The target is an anti-sigma factor from Micrococcaceae.

Target sequence: MNSSHLVRYLTDPRGPEEVLPALEPAELAELLDALYQNLDTPEPEFGAEAWYEMAVEESCRRAASPDGASQRLA

Starting nanobody, numbered sequentially along the chain: QVQLQESGGGLVQAGGSLRLSCTTSGFPVSRLDLSWFRQAPGEEREFVGAIRARGGSTDYADSVKGRFTISRDNAKNTFYLQMNSLKTEDTAVYYCAAVFYRPRDSYDPNEYDYWGQGTQVTVSS

Folding the sequences together gives this model.
């Protein structure tokens, strides 16, 4: 996921609470990787920390699901 | 949530080697920033070394650099601390500690959300 793709998530008017639960497992995994990489720079994008926190929470929520075959830990 | 369990501590002679394990559950090791800390009686917890989730890059305290190596095994969901050329001053309780993202310029124990219970390493002369 490139920087411009990440910024489209960060500026999505629906926000992380609406977007994150709707992501496919591979999409969530890619977003987690991109957010981590962005945080690990001298000047992270505005909102990256909040999105990362919520993306991790979503990943943990899926892992707690009793029918988690399609909800592998990202 | 994320749980950490250290093992592999014990008594070893100076110059010897020991490998500590930190078994994790609740989240993949590939997504955890992990550090090893140690604490001798009456002392503050001391940073030993760290491994980054992304890329697996490592960093070490000067006192252990060249003697200690951190690694991980994704299949076993386990982090390792290989300790070689042990010295009596390495005697301590060793802790693994984890967080989802560690700030680049900090090894402050307060940055870590998850801690193991510790394992004793005793190095005799």
């Amino acid at each position: 996921m490139n920087s411009s793709h990440l910024v489209r998530y960060l500026t999505d008017p629906r926000g992380p609470e609406e977007v994150l639960p709707a992501l496919e497992p591979a999409e969530l995994a890619e977003l987690l990787d991109a957010l981590y990489q962005n945080l690990d720079t001298p000047e992270p994008e505005f909102g990256a920390e909040a999105w990362y926190e919520m993306a991790v929470e979503e990943s943990c929520r899926r892992a707690a699901s009793p029918d988690g075959a399609s909800q592998r830990l990202a | 949530q994320v749980q950490l369990q250290e093992s592999g501590g014990g008594l070893v002679q100076a110059g010897g080697s020991l490998r500590l394990s930190c078994t994790t559950s609740g989240f993949p090791v590939s997504r955890l920033d992990l550090s090893w800390f140690r604490q001798a009686p009456g002392e503050e917890r001391e940073f030993v070394g760290a491994i980054r989730a992304r890329g697996g890059s490592t960093d070490y305290a000067d006192s252990v650099k060249g003697r200690f190596t951190i690694s991980r095994d994704n299949a076993k969901n386990t982090f390792y601390l290989q300790m070689n050329s042990l010295k009596t001053e390495d005697t301590a309780v060793y802790y693994c500690a984890a967080v989802f993202y560690r700030p680049r310029d900090s090894y402050d124990p307060n940055e870590y959300d998850y801690w193991g219970q510790g394992t004793q390493v005793t190095v005799s002369s």

Every structure and binding outcome described here is a computational prediction, not a measurement.

## Mutant 1: R52Y

Problem: The starting nanobody is the current lead. How does R52Y, in its CDR2, affect binding?

Solution: It is expected to reduce affinity sharply. Binder R52 only grazes target Y36 and D40, yet with tyrosine there the nanobody cannot be placed reliably. Such light contacts do not explain so large a loss.

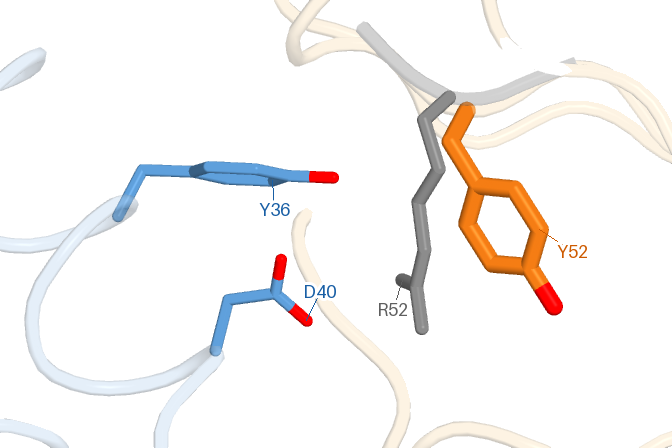
R52Y beside target Y36 and D40, with the old side chain in gray, the new one in orange and target residues in blue. Here and below, any dashes link polar atoms that lie close in one sampled model; the description keeps to bonds found in a majority of the models.

## Mutant 2: R31M

Problem: R31M puts a flexible, uncharged side chain into CDR1. What follows?

Solution: The mutant is predicted to bind worse. Binder R31 forms a salt bridge with target D33, hydrogen-bonds to the backbone of target A29 and rests against target L32. Methionine cannot reproduce the polar interactions, which may be why no dependable pose emerges.

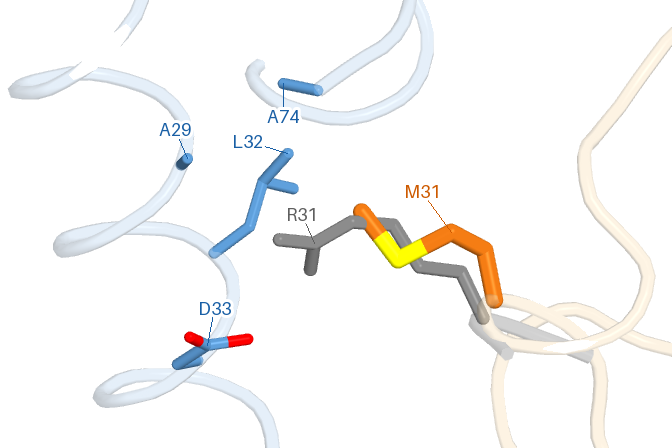
R31M laid onto the earlier design's pose, near target A29, L32 and D33.

## Mutant 3: Y101V

Problem: What happens when Y101V swaps a CDR3 ring for a small, branched side chain?

Solution: Predicted affinity falls. Binder Y101 lies against target Y36, L39, D40 and Y52 and hydrogen-bonds to the L39 backbone. Valine leaves the pose uncertain and is probably too short to span this patch.

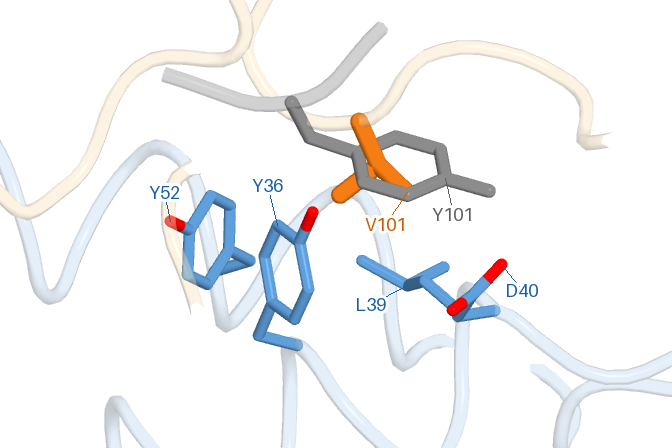
Y101V with target Y36, L39, D40 and Y52.

## Mutant 4: F100K

Problem: F100K adds a positive charge to CDR3. Does it help or hurt?

Solution: This mutant is predicted to bind far worse. Binder F100 contacts target Y52 and V56, and its backbone hydrogen-bonds to that tyrosine. Lysine yields no convincing complex, plausibly because a charge is costly to bury against this largely nonpolar surface.

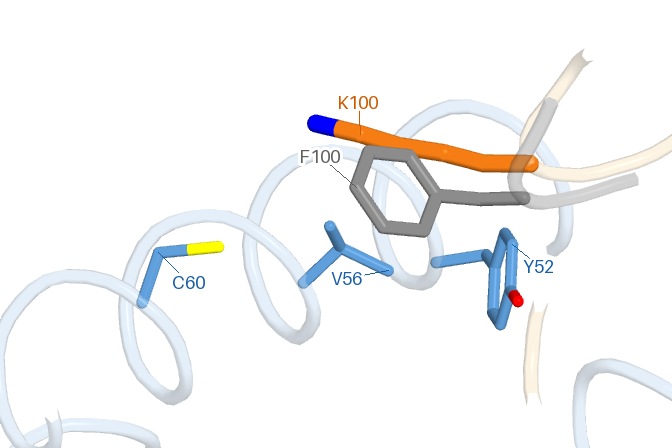
F100K with target Y52, V56 and C60.

## Mutant 5: F100Y

Problem: How does F100Y, which adds a hydroxyl to the same ring, compare with the current lead?

Solution: Expected affinity is about the same, and the mutation is not kept. Tyrosine preserves the backbone hydrogen bond to target Y52 and the contact with target V56. It no longer packs against target Y52, apparently at little cost.

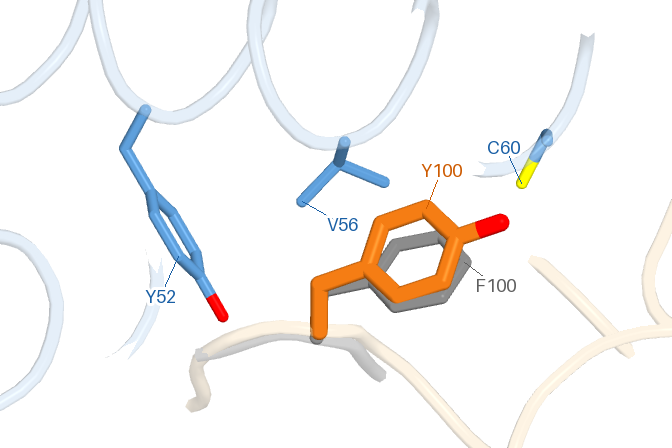
F100Y with target Y52, V56 and C60.

## Mutant 6: D33F

Problem: D33F replaces an acid in the binder's CDR1 with an aromatic ring. What is the effect?

Solution: A large drop in affinity is expected. Binder D33 sits against target Y36 and hydrogen-bonds to it. Phenylalanine adds bulk and cannot make that bond, and either could explain the lack of a reliable pose.

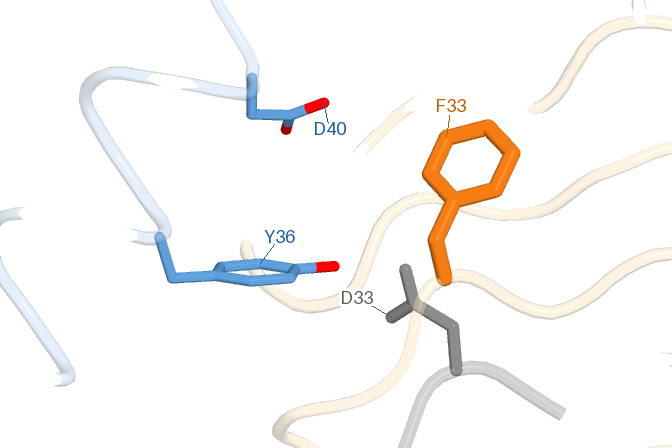
Binder D33F with target Y36 and D40.

## Mutant 7: D33S

Problem: What about a small, polar residue there, as in binder D33S?

Solution: It too is predicted to bind far worse, with no settled pose. Serine can form hydrogen bonds, but it may lack the reach or charge to engage target Y36 as aspartate does.

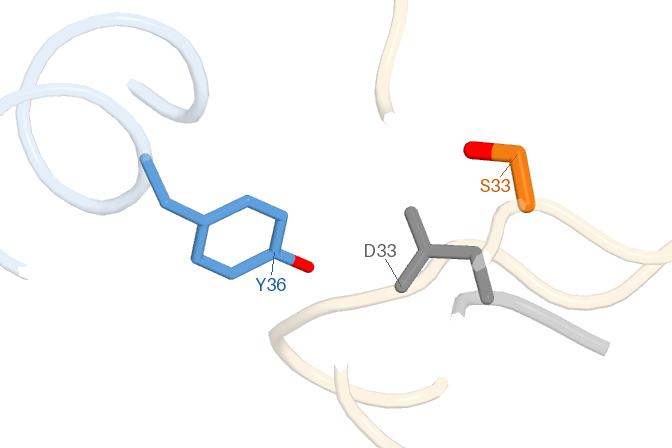
Binder D33S with target Y36.

## Mutant 8: F100P

Problem: F100P introduces proline into CDR3. How does the nanobody fare?

Solution: The mutation is expected to enhance affinity greatly, and this mutant becomes the current lead. Like phenylalanine, proline touches target Y52 and V56 and keeps the backbone hydrogen bond to target Y52. These unchanged partners do not explain the gain. Proline restricts the backbone, so it may hold the loop in a shape suited to the target.

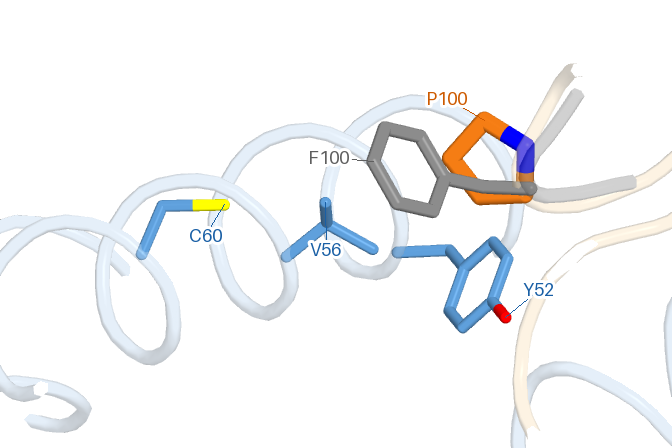
F100P with target Y52, V56 and C60.

## Mutant 9: Y101F

Problem: With P100 in place, Y101F removes the hydroxyl from its CDR3 neighbor. What results?

Solution: The mutant is predicted to bind better, so the current lead now carries F100P and Y101F. The ring still meets target Y36, L39, D40 and Y52, although the hydrogen bonds to target D40 and the L39 backbone disappear. Perhaps those bonds do not repay the cost of stripping water from the hydroxyl. Taken with Y101V, this suggests that the ring is what matters.

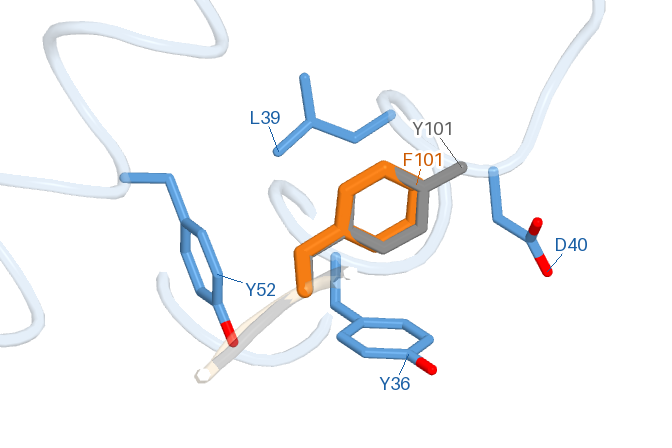
Y101F with target Y36, L39, D40 and Y52.

## Mutant 10: P100Y

Problem: What does P100Y do, now that the adjacent binder residue is F101?

Solution: It is expected to reduce affinity substantially. Tyrosine retains the backbone hydrogen bond to target Y52 and contact with target V56, but gives up packing against the former. Since tyrosine and phenylalanine perform alike in mutant 5, losing proline's rigidity is the likelier cause.

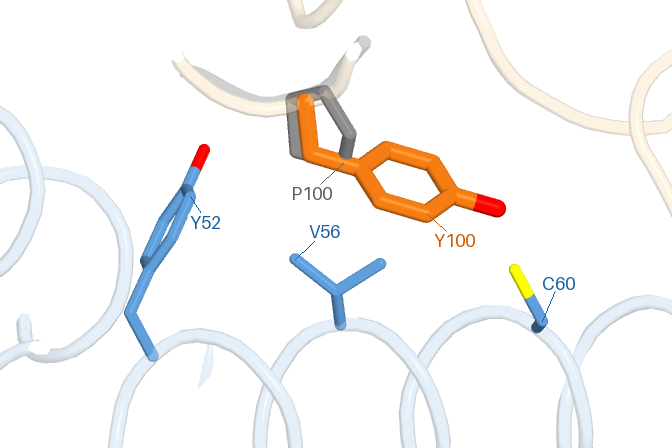
P100Y with target Y52, V56 and C60.

## Mutant 11: R54H

Problem: R54H places a shorter, mostly neutral side chain in CDR2. Does binding change?

Solution: Predicted binding is essentially unchanged, and the current lead keeps R54. Both residues lie against target Y36 and Q37, but only arginine hydrogen-bonds to Q37. That bond therefore seems dispensable.

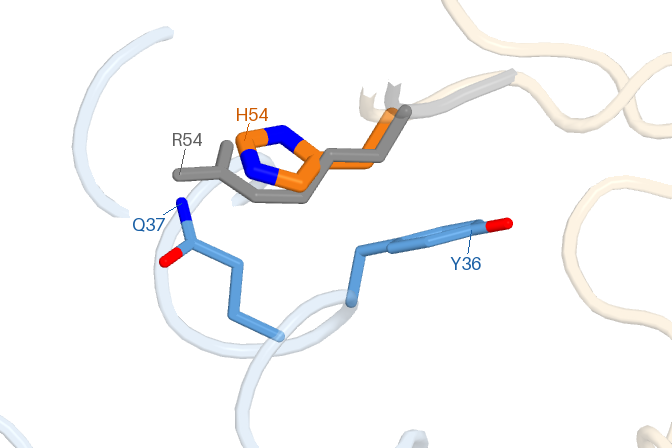
R54H with target Y36 and Q37.

## Mutant 12: R31L

Problem: How does the current lead respond to R31L, a branched, hydrophobic replacement in CDR1?

Solution: Much worse binding is predicted. Leucine still touches target L32 but loses the salt bridge to target D33 and the hydrogen bond to the A29 backbone. The nanobody also shifts: its P28 meets target C60, its R54 trades packing against target Q37 for a salt bridge with target D33, and its P100 stops packing against target Y52. The new contacts apparently fail to compensate.

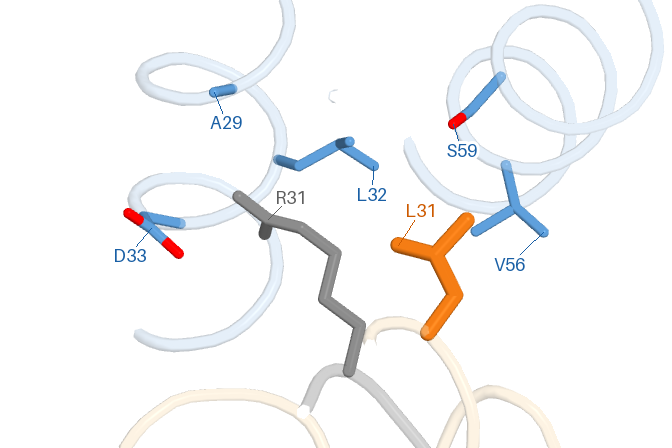
R31L with target A29, L32, D33, V56 and S59.

## Mutant 13: D33L

Problem: Binder D33L roughly preserves this CDR1 residue's shape while making it nonpolar. What is the outcome?

Solution: Affinity is expected to fall steeply, and no trustworthy pose is found. Leucine cannot hydrogen-bond to target Y36, which suggests that shape alone is insufficient here.

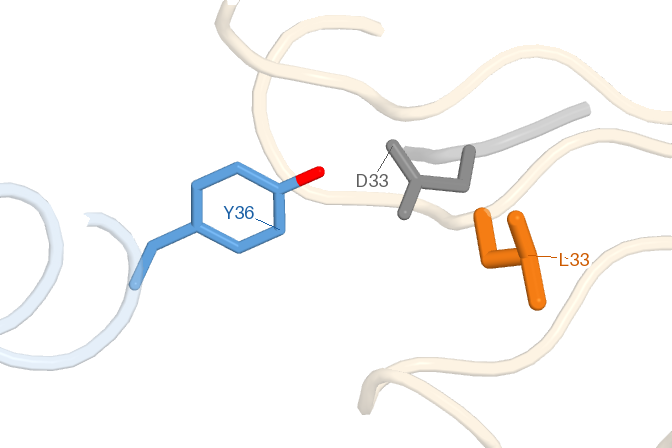
Binder D33L with target Y36.

## Mutant 14: D33Y

Problem: Binder D33Y supplies both a ring and a hydroxyl. How does it compare?

Solution: The mutant is predicted to bind far worse, and its placement is unresolved. Tyrosine's hydroxyl probably sits too far from the backbone to recreate aspartate's bond with target Y36.

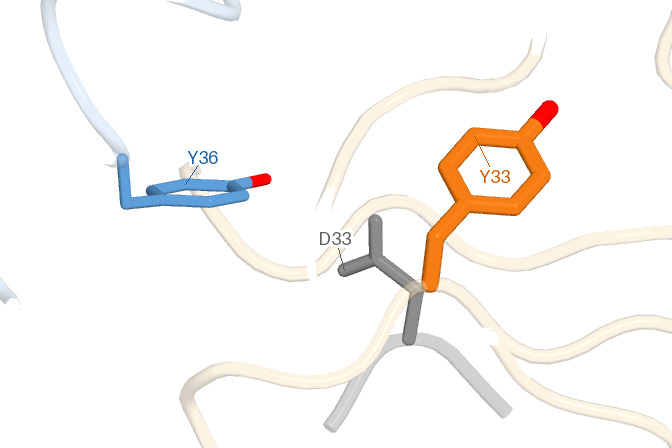
Binder D33Y with target Y36.

## Mutant 15: F27W

Problem: What comes of enlarging a CDR1 aromatic residue through F27W?

Solution: The mutation is expected to reduce affinity markedly. In the current lead, F27 rests on target V56, S59 and C60. Tryptophan instead covers target E53, V56, E57 and C60 and hydrogen-bonds to E57. Binder R31 gains contact with target V56, binder P100 with target E53, and binder R54 forms a salt bridge with target D33.

However, binder R52 loses the hydrogen bond to target Y36 and salt bridge to target D40 that it makes in the current lead, and P100 loses its backbone bond to target Y52. The larger ring seems to gain contacts at the expense of more valuable ones.

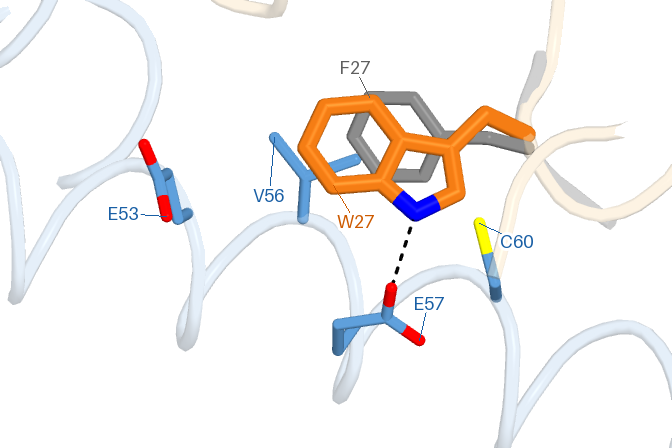
F27W with target E53, V56, E57 and C60, the old binder laid onto the new pose.

## Mutant 16: D33N

Problem: Binder D33N turns the CDR1 carboxylate into an amide. What does that do?

Solution: Predicted binding is far worse, without a credible pose. Asparagine is about the size of aspartate and could in principle hydrogen-bond to target Y36, so the charged carboxylate itself appears important.

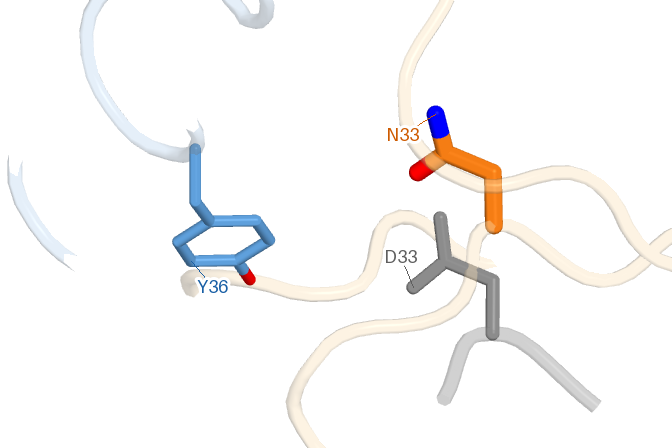
Binder D33N with target Y36.

## Mutant 17: A53R

Problem: A53R brings a long, positive side chain into CDR2. Does it help or hurt?

Solution: It is expected to reduce affinity greatly. Arginine keeps alanine's contact with target Y36 and adds a salt bridge to target D33, so the contacts do not account for the loss. Crowding is one possibility.

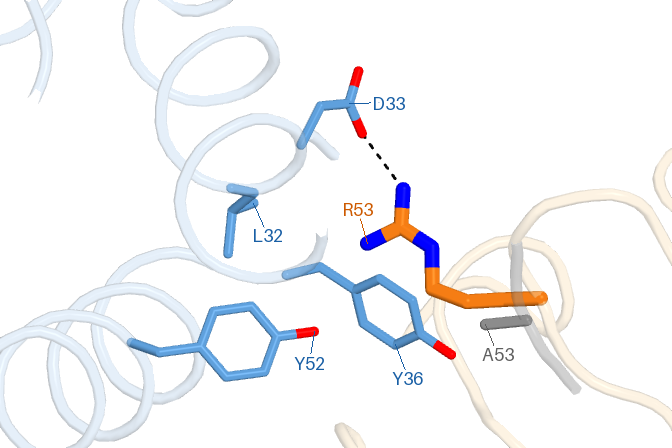
A53R with target L32, D33, Y36 and Y52.

## Mutant 18: S106T

Problem: What is the effect of S106T, which adds a methyl group in CDR3?

Solution: The mutant is predicted to bind about as well as the current lead, which keeps S106. Neither residue makes lasting contact with the target, consistent with the neutral result.

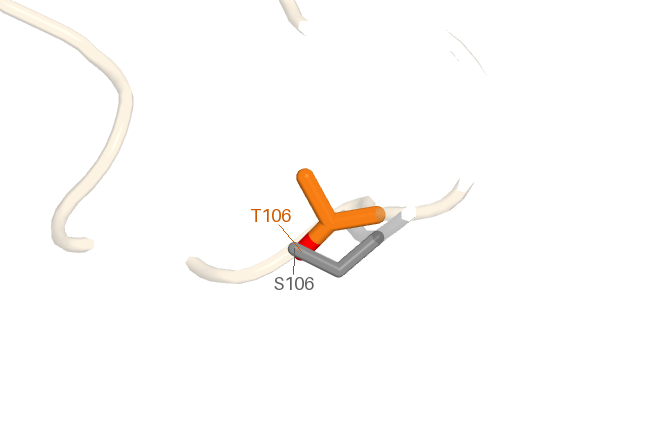
S106T, with no target residue near enough to be drawn.

## Mutant 19: R31F

Problem: How does an aromatic ring fare in CDR1 when introduced by R31F?

Solution: A large loss of affinity is predicted, and the pose is uncertain. Like methionine and leucine, phenylalanine cannot replace arginine's polar bonds to target D33 and the A29 backbone, a likely common cause.

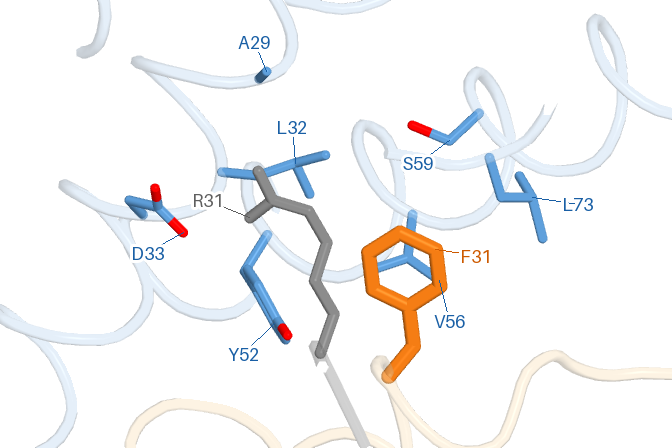
R31F with nearby target residues, including A29, L32 and D33.

## What the target favors

The best design carries F100P and Y101F and is predicted to bind far better than the starting nanobody, with moderate confidence in its modelled interface.

Final sequence: QVQLQESGGGLVQAGGSLRLSCTTSGFPVSRLDLSWFRQAPGEEREFVGAIRARGGSTDYADSVKGRFTISRDNAKNTFYLQMNSLKTEDTAVYYCAAVPFRPRDSYDPNEYDYWGQGTQVTVSS

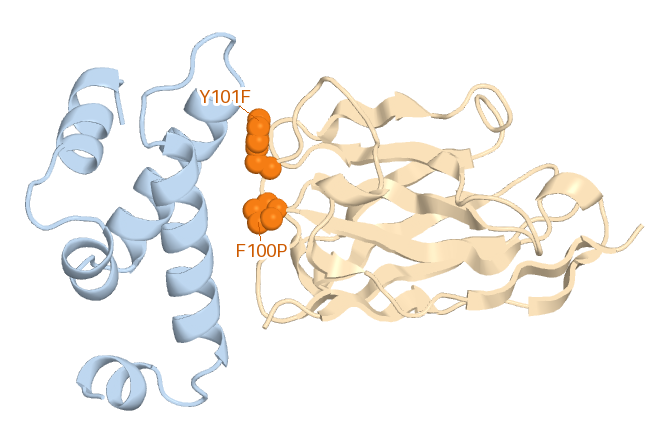
The final complex, with the target in pale blue, the binder in pale orange and the mutated side chains P100 and F101 as orange spheres.

The predictions favor a binder that meets this helical surface with nonpolar CDR3 residues: a compact, rigid proline at 100 against target Y52 and V56, and phenylalanine at 101 against target Y36, L39, D40 and Y52. Binder F27 covers target V56, S59 and C60, while the small binder A53 sits against target Y36.

They also favor specific charged side chains. Binder R31 pairs with target D33, binder D33 hydrogen-bonds to target Y36, and binder R52 engages target Y36 and D40. Binder R104 also pairs with target D40, though no mutant tests it. Histidine at binder position 54 and threonine at 106 are tolerated without benefit.

The predictions argue against hydrophobic replacements for binder R31, any tested substitute for binder D33, tryptophan at 27, tyrosine at 52, arginine at 53, lysine or an aromatic ring in place of P100, and valine at 101. They favor preserving the polar network and the close fit of CDR3 over simply adding contacts.